Researcher: The target is a MoaD/ThiS family protein from Chitinophagaceae.

Target sequence: MTDTLTIRCFGQLTELLGGDKLVMPIVSDSDELLRSLINKYPFLLTTKFIVSIDRKVIRTKTQLTSESEIAIMPPFSGG

Starting binder: SLNYDYKNLTPESAKKAREYVVEELKKIEDKDELIDLAAEEIVKIYEGAGVPLDYDEEGIAKFLRNDAEDKDDAIVLFDFGIQYLEMILEEMEN

Structure prediction before any mutation:
Amino acid sequence: MTDTLTIRCFGQLTELLGGDKLVMPIVSDSDELLRSLINKYPFLLTTKFIVSIDRKVIRTKTQLTSESEIAIMPPFSGG
Amino acid sequence: SLNYDYKNLTPESAKKAREYVVEELKKIEDKDELIDLAAEEIVKIYEGAGVPLDYDEEGIAKFLRNDAEDKDDAIVLFDFGIQYLEMILEEMEN
Repeated sequence: MTDTLTIRCFGQLTELLGGDKLVMPIVSDSDELLRSLINKYPFLLTTKFIVSIDRKVIRTKTQLTSESEIAIMPPFSGG
Repeated sequence: SLNYDYKNLTPESAKKAREYVVEELKKIEDKDELIDLAAEEIVKIYEGAGVPLDYDEEGIAKFLRNDAEDKDDAIVLFDFGIQYLEMILEEMEN
């Protein structure tokens, strides 16, 4: 099975991540998503960015499916 | 520009402002016009909330223009930017 997630990248994250889309293996929730992202791209530990799922900026652990719309972007403030 | 009162924003009133502006942006056919309005409103909303921006209006418009493939992308980026402000305001209330 080859289920994947596509993550839309915006702003300076596109340059740092090498594109406006990332493809990665599916994970079950946003905590696992963040862990996988930081593991692959350690600079994210020191970079402010916002995560949204299905057009809602997340604050708490959020479940994911292969249909989830995921985006990351730098915030306009705080950095 | 939109005629909306962004004075003394709370998390709740910032959310209402965001929803209002999103609906107005959807009415705009031209992507570049939509982006220019979105950038202007981001600045006004952050100023109304008393939260400093790292970018001026021109910088925000450039961000949106460079990254939005279409109108929906630009609206989504606006929406994210104000949702983040709502989180900041909630933190300030506590």

Modeller: Every structure and binding effect discussed here is computed, and none is measured.

Researcher: What does L77T, in the binder's fourth helix, do?

Modeller: Predicted binding is unchanged. Leucine lies against target F10 and M73, while the smaller threonine reaches only M73. That contact with F10 appears dispensable. The starting design stays.

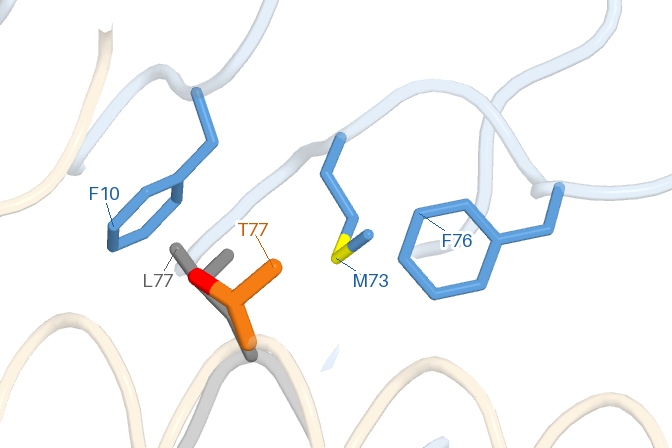
Binder L77T near target F10, M73 and F76, with the old side chain gray, the new one orange and target residues blue. Here and below, any dashes link polar atoms that lie close in one sampled model; the text counts only contacts that most of the models share.

Researcher: And D73E, in the same helix?

Modeller: It brings a large predicted gain. Glutamate keeps the salt bridge to target R8 and also rests against target F10, probably thanks to its extra methylene. Binder D67 gains a backbone hydrogen bond to R8, though binder D54 stops packing against target F76. This mutant becomes the best design so far.

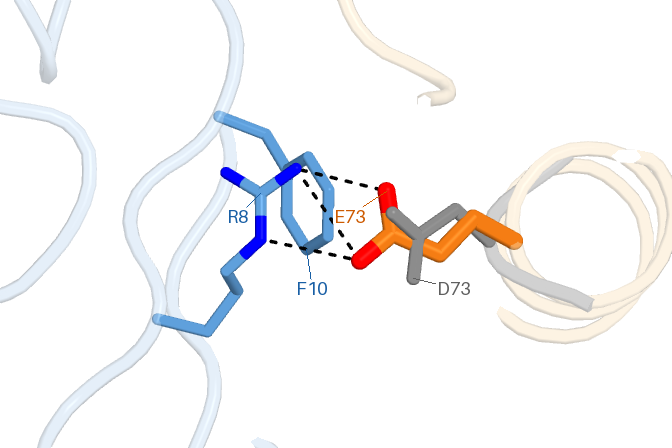
Binder D73E with target R8 and F10.

Researcher: What about Q83A, further along helix 4?

Modeller: Predicted binding is sharply reduced. Glutamine hydrogen-bonds to the backbone of target R55 and V57, whereas alanine merely touches V57. The salt bridge from binder D72 to R55 also disappears, so glutamine may anchor the helix to this target loop. Q83 stays.

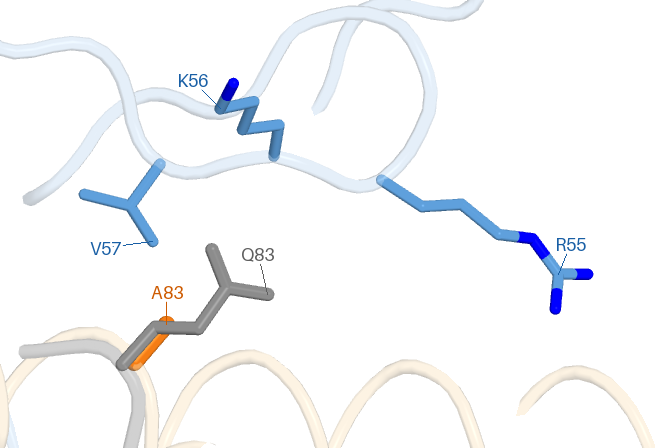
Binder Q83A with target R55, K56 and V57.

Researcher: How does D79Y, one helical turn earlier, fare?

Modeller: The predicted loss is large. Both side chains only graze target R55, but with tyrosine, binder D72 loses its salt bridge to R55 and binder Q83 its hydrogen bond to that residue's backbone. Added bulk or lost negative charge may unsettle these neighbours. D79 is kept.

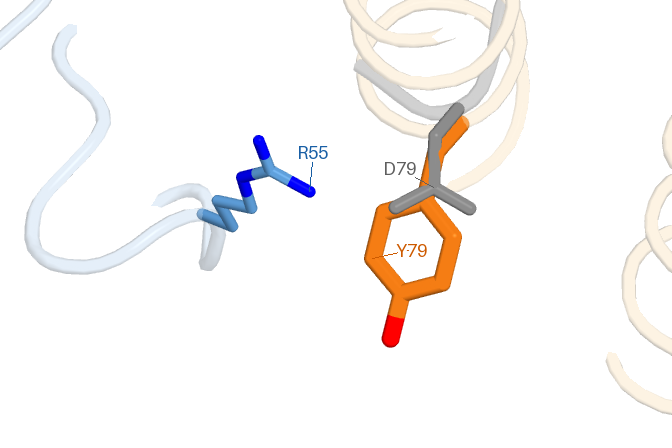
Binder D79Y beside target R55.

Researcher: Suppose D67E in helix 3 is paired with D72K in helix 4?

Modeller: Predicted binding is reduced, so neither is adopted. E67 preserves aspartate's contacts with target R8, F10 and G11 and adds packing against G11. K72, however, trades a salt bridge with target R55 for a nearby like charge. Repulsion is a plausible cause, though the pairing leaves each replacement's share unknown.

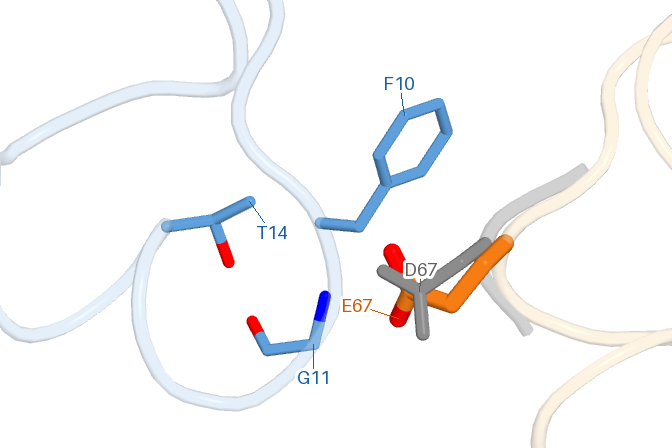
Binder D67E with target F10, G11 and T14.

Researcher: What happens with Q83L and E86K, both in helix 4?

Modeller: There is a large predicted loss, and the binder cannot be placed reliably. Leucine cannot make glutamine's hydrogen bonds to the target backbone, and lysine puts a positive charge where glutamate skimmed target R59. Either could contribute, and both are dropped.

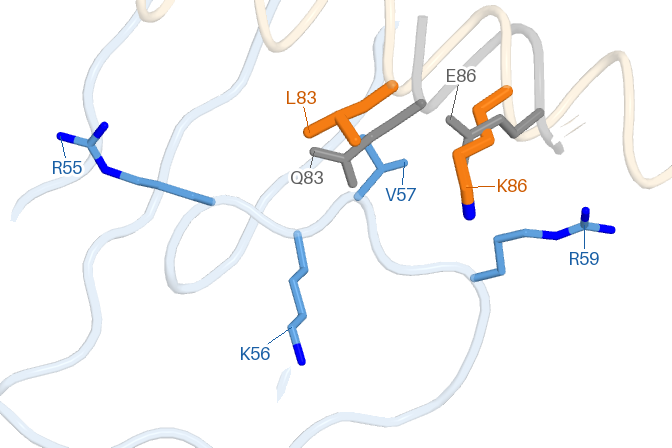
Binder Q83L and E86K with target R55, K56, V57 and R59.

Researcher: And D54H, in the loop before helix 3, together with D67T?

Modeller: Predicted binding is greatly reduced. H54 retains the backbone hydrogen bond with target F76 and lies along F76, S77 and G78, but lacks aspartate's hydrogen bond to G78. T67 still touches target F10, while its hydrogen bonds to target R8 and G11 are gone. Those missing bonds may matter, but the two replacements cannot be judged separately. Neither goes forward.

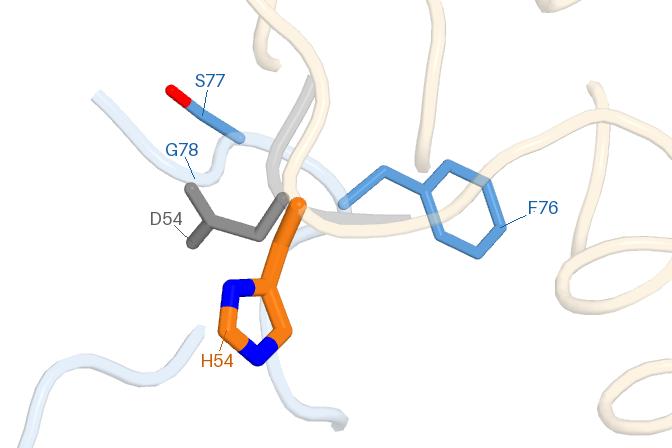
Binder D54H with target F76, S77 and G78.

Researcher: What does D72Y do on its own, early in helix 4?

Modeller: It gives a predicted loss. Tyrosine finds no stable partner in place of aspartate's salt bridge to target R55, and binder V76 also loses contact with R55. Together with the lysine mutant, this suggests that the position needs a negative charge. D72 remains.

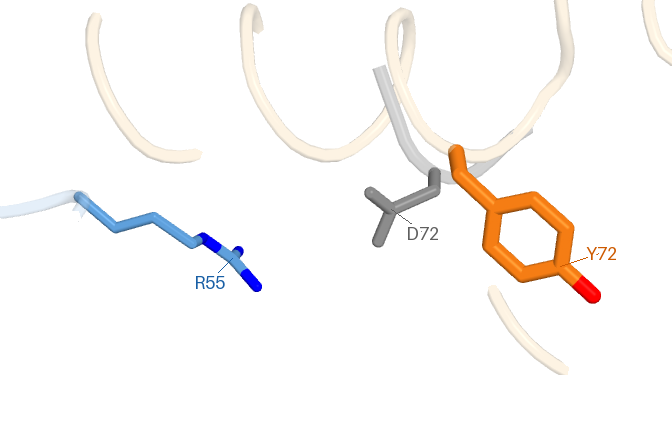
Binder D72Y beside target R55.

Researcher: How about shortening a helix 4 side chain with E86D?

Modeller: Predicted binding is reduced. Glutamate just brushes target R59, and aspartate makes no consistent contact with the target. Reach may count, although so faint a contact explains little. E86 is retained.

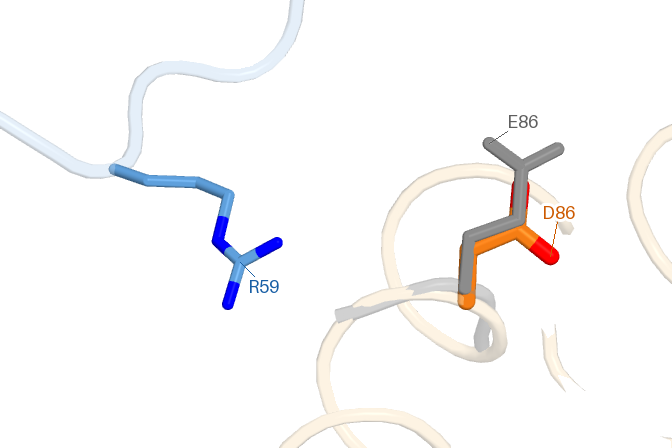
Binder E86D beside target R59.

Researcher: What comes of I60V in helix 3 with E73Y in helix 4?

Modeller: A large predicted loss. V60 touches target F76 as isoleucine does. Y73 hydrogen-bonds to target R8 and lies against it, but gives up the salt bridge and the contact with target F10. Binder D67 also loses its bond to R8, and binder D72 its bridge to target R55. The contacts point toward tyrosine, without clearing valine. Both are discarded.

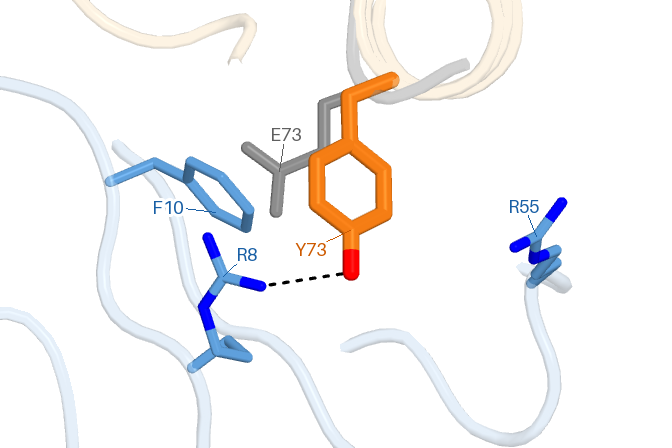
Binder E73Y with target R8, F10 and R55.

Researcher: What if helix 4 carries Q83W?

Modeller: Predicted binding is strongly reduced, and no dependable arrangement of the complex emerges. The bulky ring probably cannot reproduce glutamine's hydrogen bonds to the backbone of target R55 and V57. Alanine and leucine lack that amide too, which suggests polar fit matters more than size. Q83 is kept.

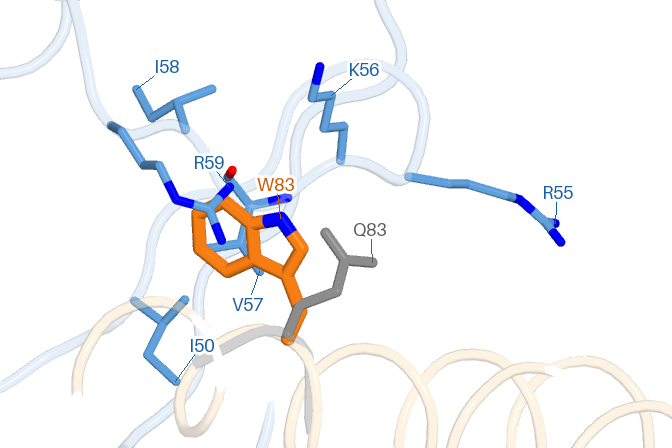
Binder Q83W laid onto the earlier design's pose, with target I50 and R55 through R59.

Researcher: And D67N, in helix 3?

Modeller: This one is a predicted gain. Like aspartate, asparagine makes a backbone hydrogen bond to target R8, rests on F10 and hydrogen-bonds to the backbone of G11. Binder D54 also regains its packing against target F76. The local contacts do not explain the gain, though a neutral amide may be easier to bury than a carboxylate. This is now the best design so far.

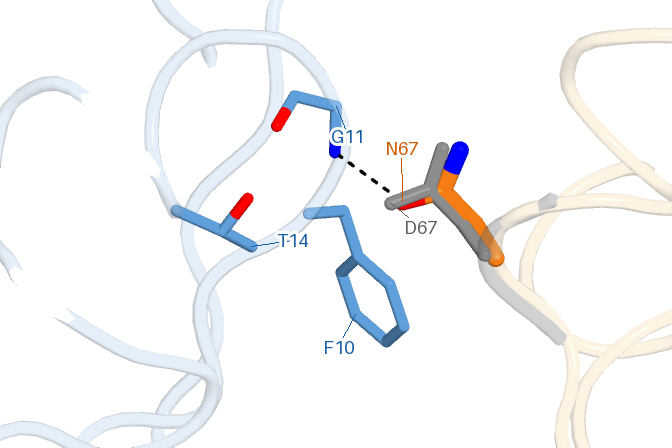
Binder D67N with target F10, G11 and T14.

Researcher: How does the loop replacement D54G do alongside F80L in helix 4?

Modeller: Predicted binding is improved. Glycine sheds aspartate's other contacts but keeps the backbone hydrogen bond with target F76. Nearby, binder P52 switches its hydrogen bond from target S77 to the backbone of G78, and binder Y46 now touches S77. L80 covers target S52, R55, V57 and M73 as phenylalanine does, missing only A71. A more flexible loop or a snugger leucine could be responsible. Both carry forward into the best design so far.

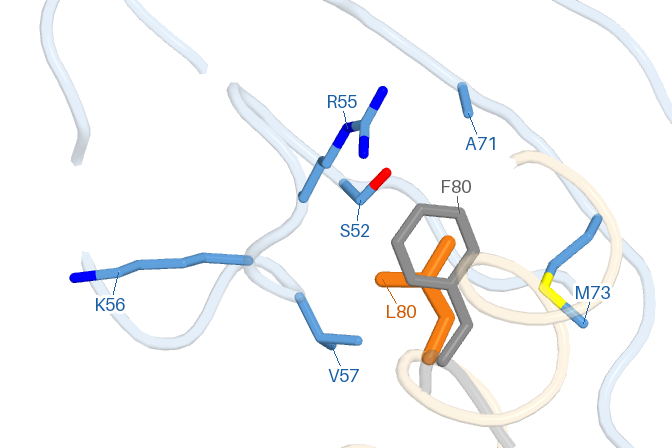
Binder F80L with target S52, R55, V57, A71 and M73.

Researcher: What about I42L in helix 2 with L80M in helix 4?

Modeller: Predicted binding holds steady. L42 meets target F76 just as isoleucine does. M80 picks up target I50 and A71 while letting go of R55. Both sites seem to accept similar hydrophobic side chains, unless opposing effects cancel. I42 and L80 stay.

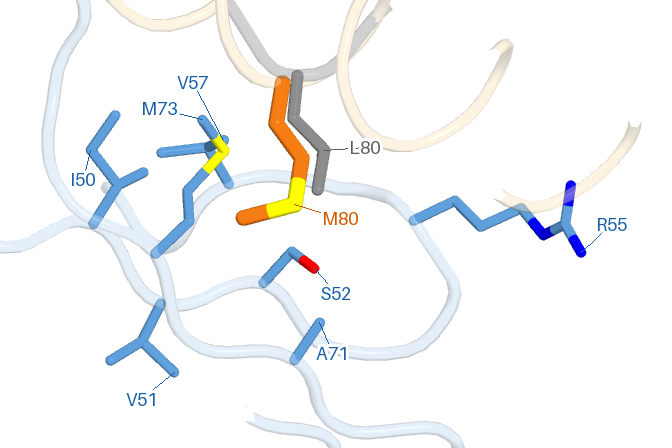
Binder L80M with target I50, S52, R55, V57, A71 and M73.

Researcher: And E90D, late in helix 4?

Modeller: Predicted binding is about the same. The salt bridge to target R59 fades to a glancing contact, and binder M87 no longer touches target V57. These contacts apparently contribute little, but with no gain, E90 remains.

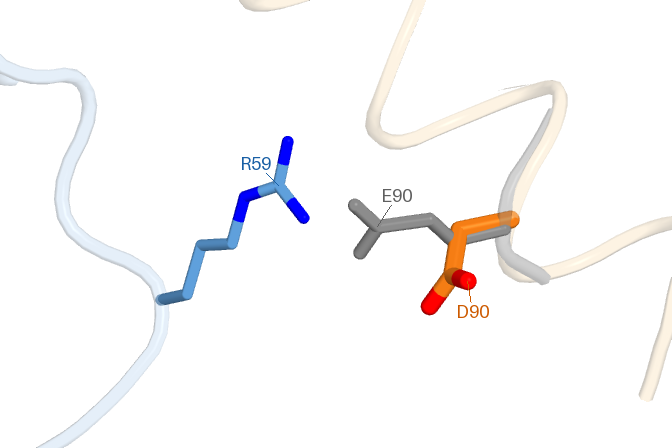
Binder E90D beside target R59.

Researcher: What does I88L do, in the same helix?

Modeller: It leaves predicted binding unchanged. Either isomer only skirts target S77, so the branching of this side chain probably matters little. I88 is retained.

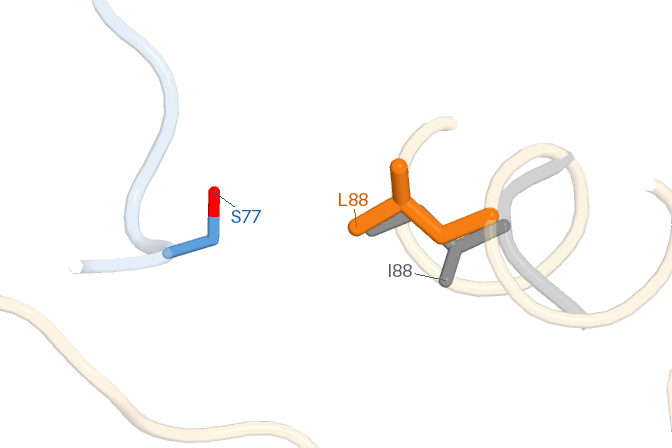
Binder I88L beside target S77.

Researcher: How does F63L, in helix 3, fare?

Modeller: The result is a large predicted loss. Phenylalanine spans target G11, M73, P74 and F76, while leucine reaches only F76. Binder E73 also loses contact with target F10. The broad ring seems to fill a space that leucine cannot, so F63 stays.

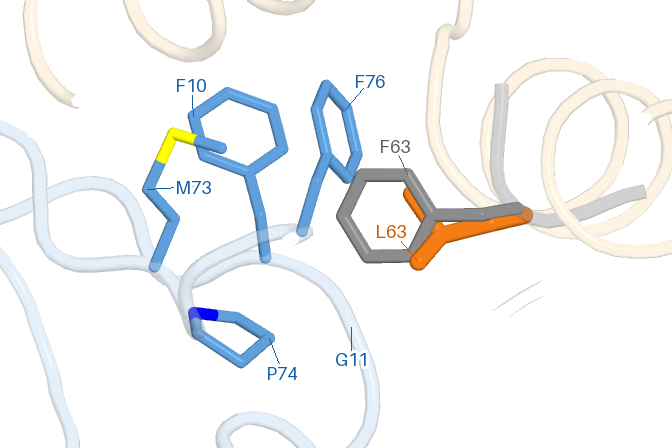
Binder F63L with target F10, G11, M73, P74 and F76.

Researcher: Which design is best overall?

Modeller: The one combining D54G, D67N, D73E and F80L. It shows a large predicted gain over the start, and its interface is modelled with confidence.

Final binder: SLNYDYKNLTPESAKKAREYVVEELKKIEDKDELIDLAAEEIVKIYEGAGVPLGYDEEGIAKFLRNNAEDKDEAIVLFDLGIQYLEMILEEMEN

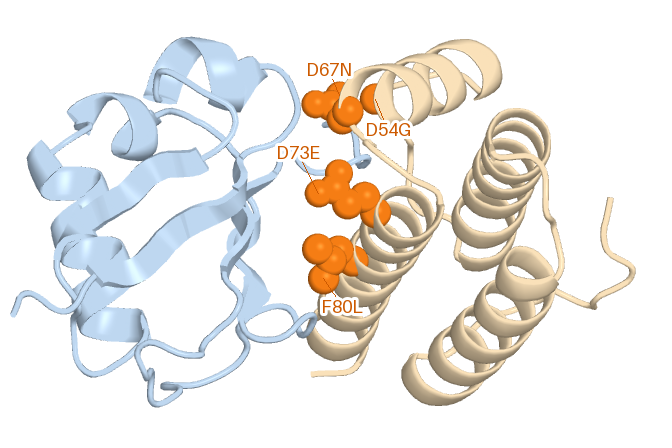
The whole final complex, with the target pale blue, the binder pale orange and side chains that differ from the start as orange spheres.

Researcher: What does this target want from a binder?

Modeller: The predictions favor a hydrophobic cradle for target F76, formed by binder I42, Y46, L53, Y55, I60 and F63, with the aromatic ring at 63 also covering target G11, M73 and P74. The binder loop pairs with the target's tail through backbone hydrogen bonds. Glycine at 54 and leucine at 80, beside target V57 and M73, are favored as a pair.

Around that core, the predictions favor polar groups with the right reach: binder N67 at the backbone of target G11, and binder Q83 at the backbone of target R55 and V57. Acidic side chains suit the target's arginines, with binder E73 facing R8, D72 and D79 near R55, and E86 near R59.

They argue against replacing binder Q83, shrinking F63 to leucine, shortening E73 or E86, and putting tyrosine or a positive charge in place of those acidic residues, although some of that evidence comes from paired replacements. Binder positions 77, 88 and 90 tolerate the modest changes tried, with no predicted gain.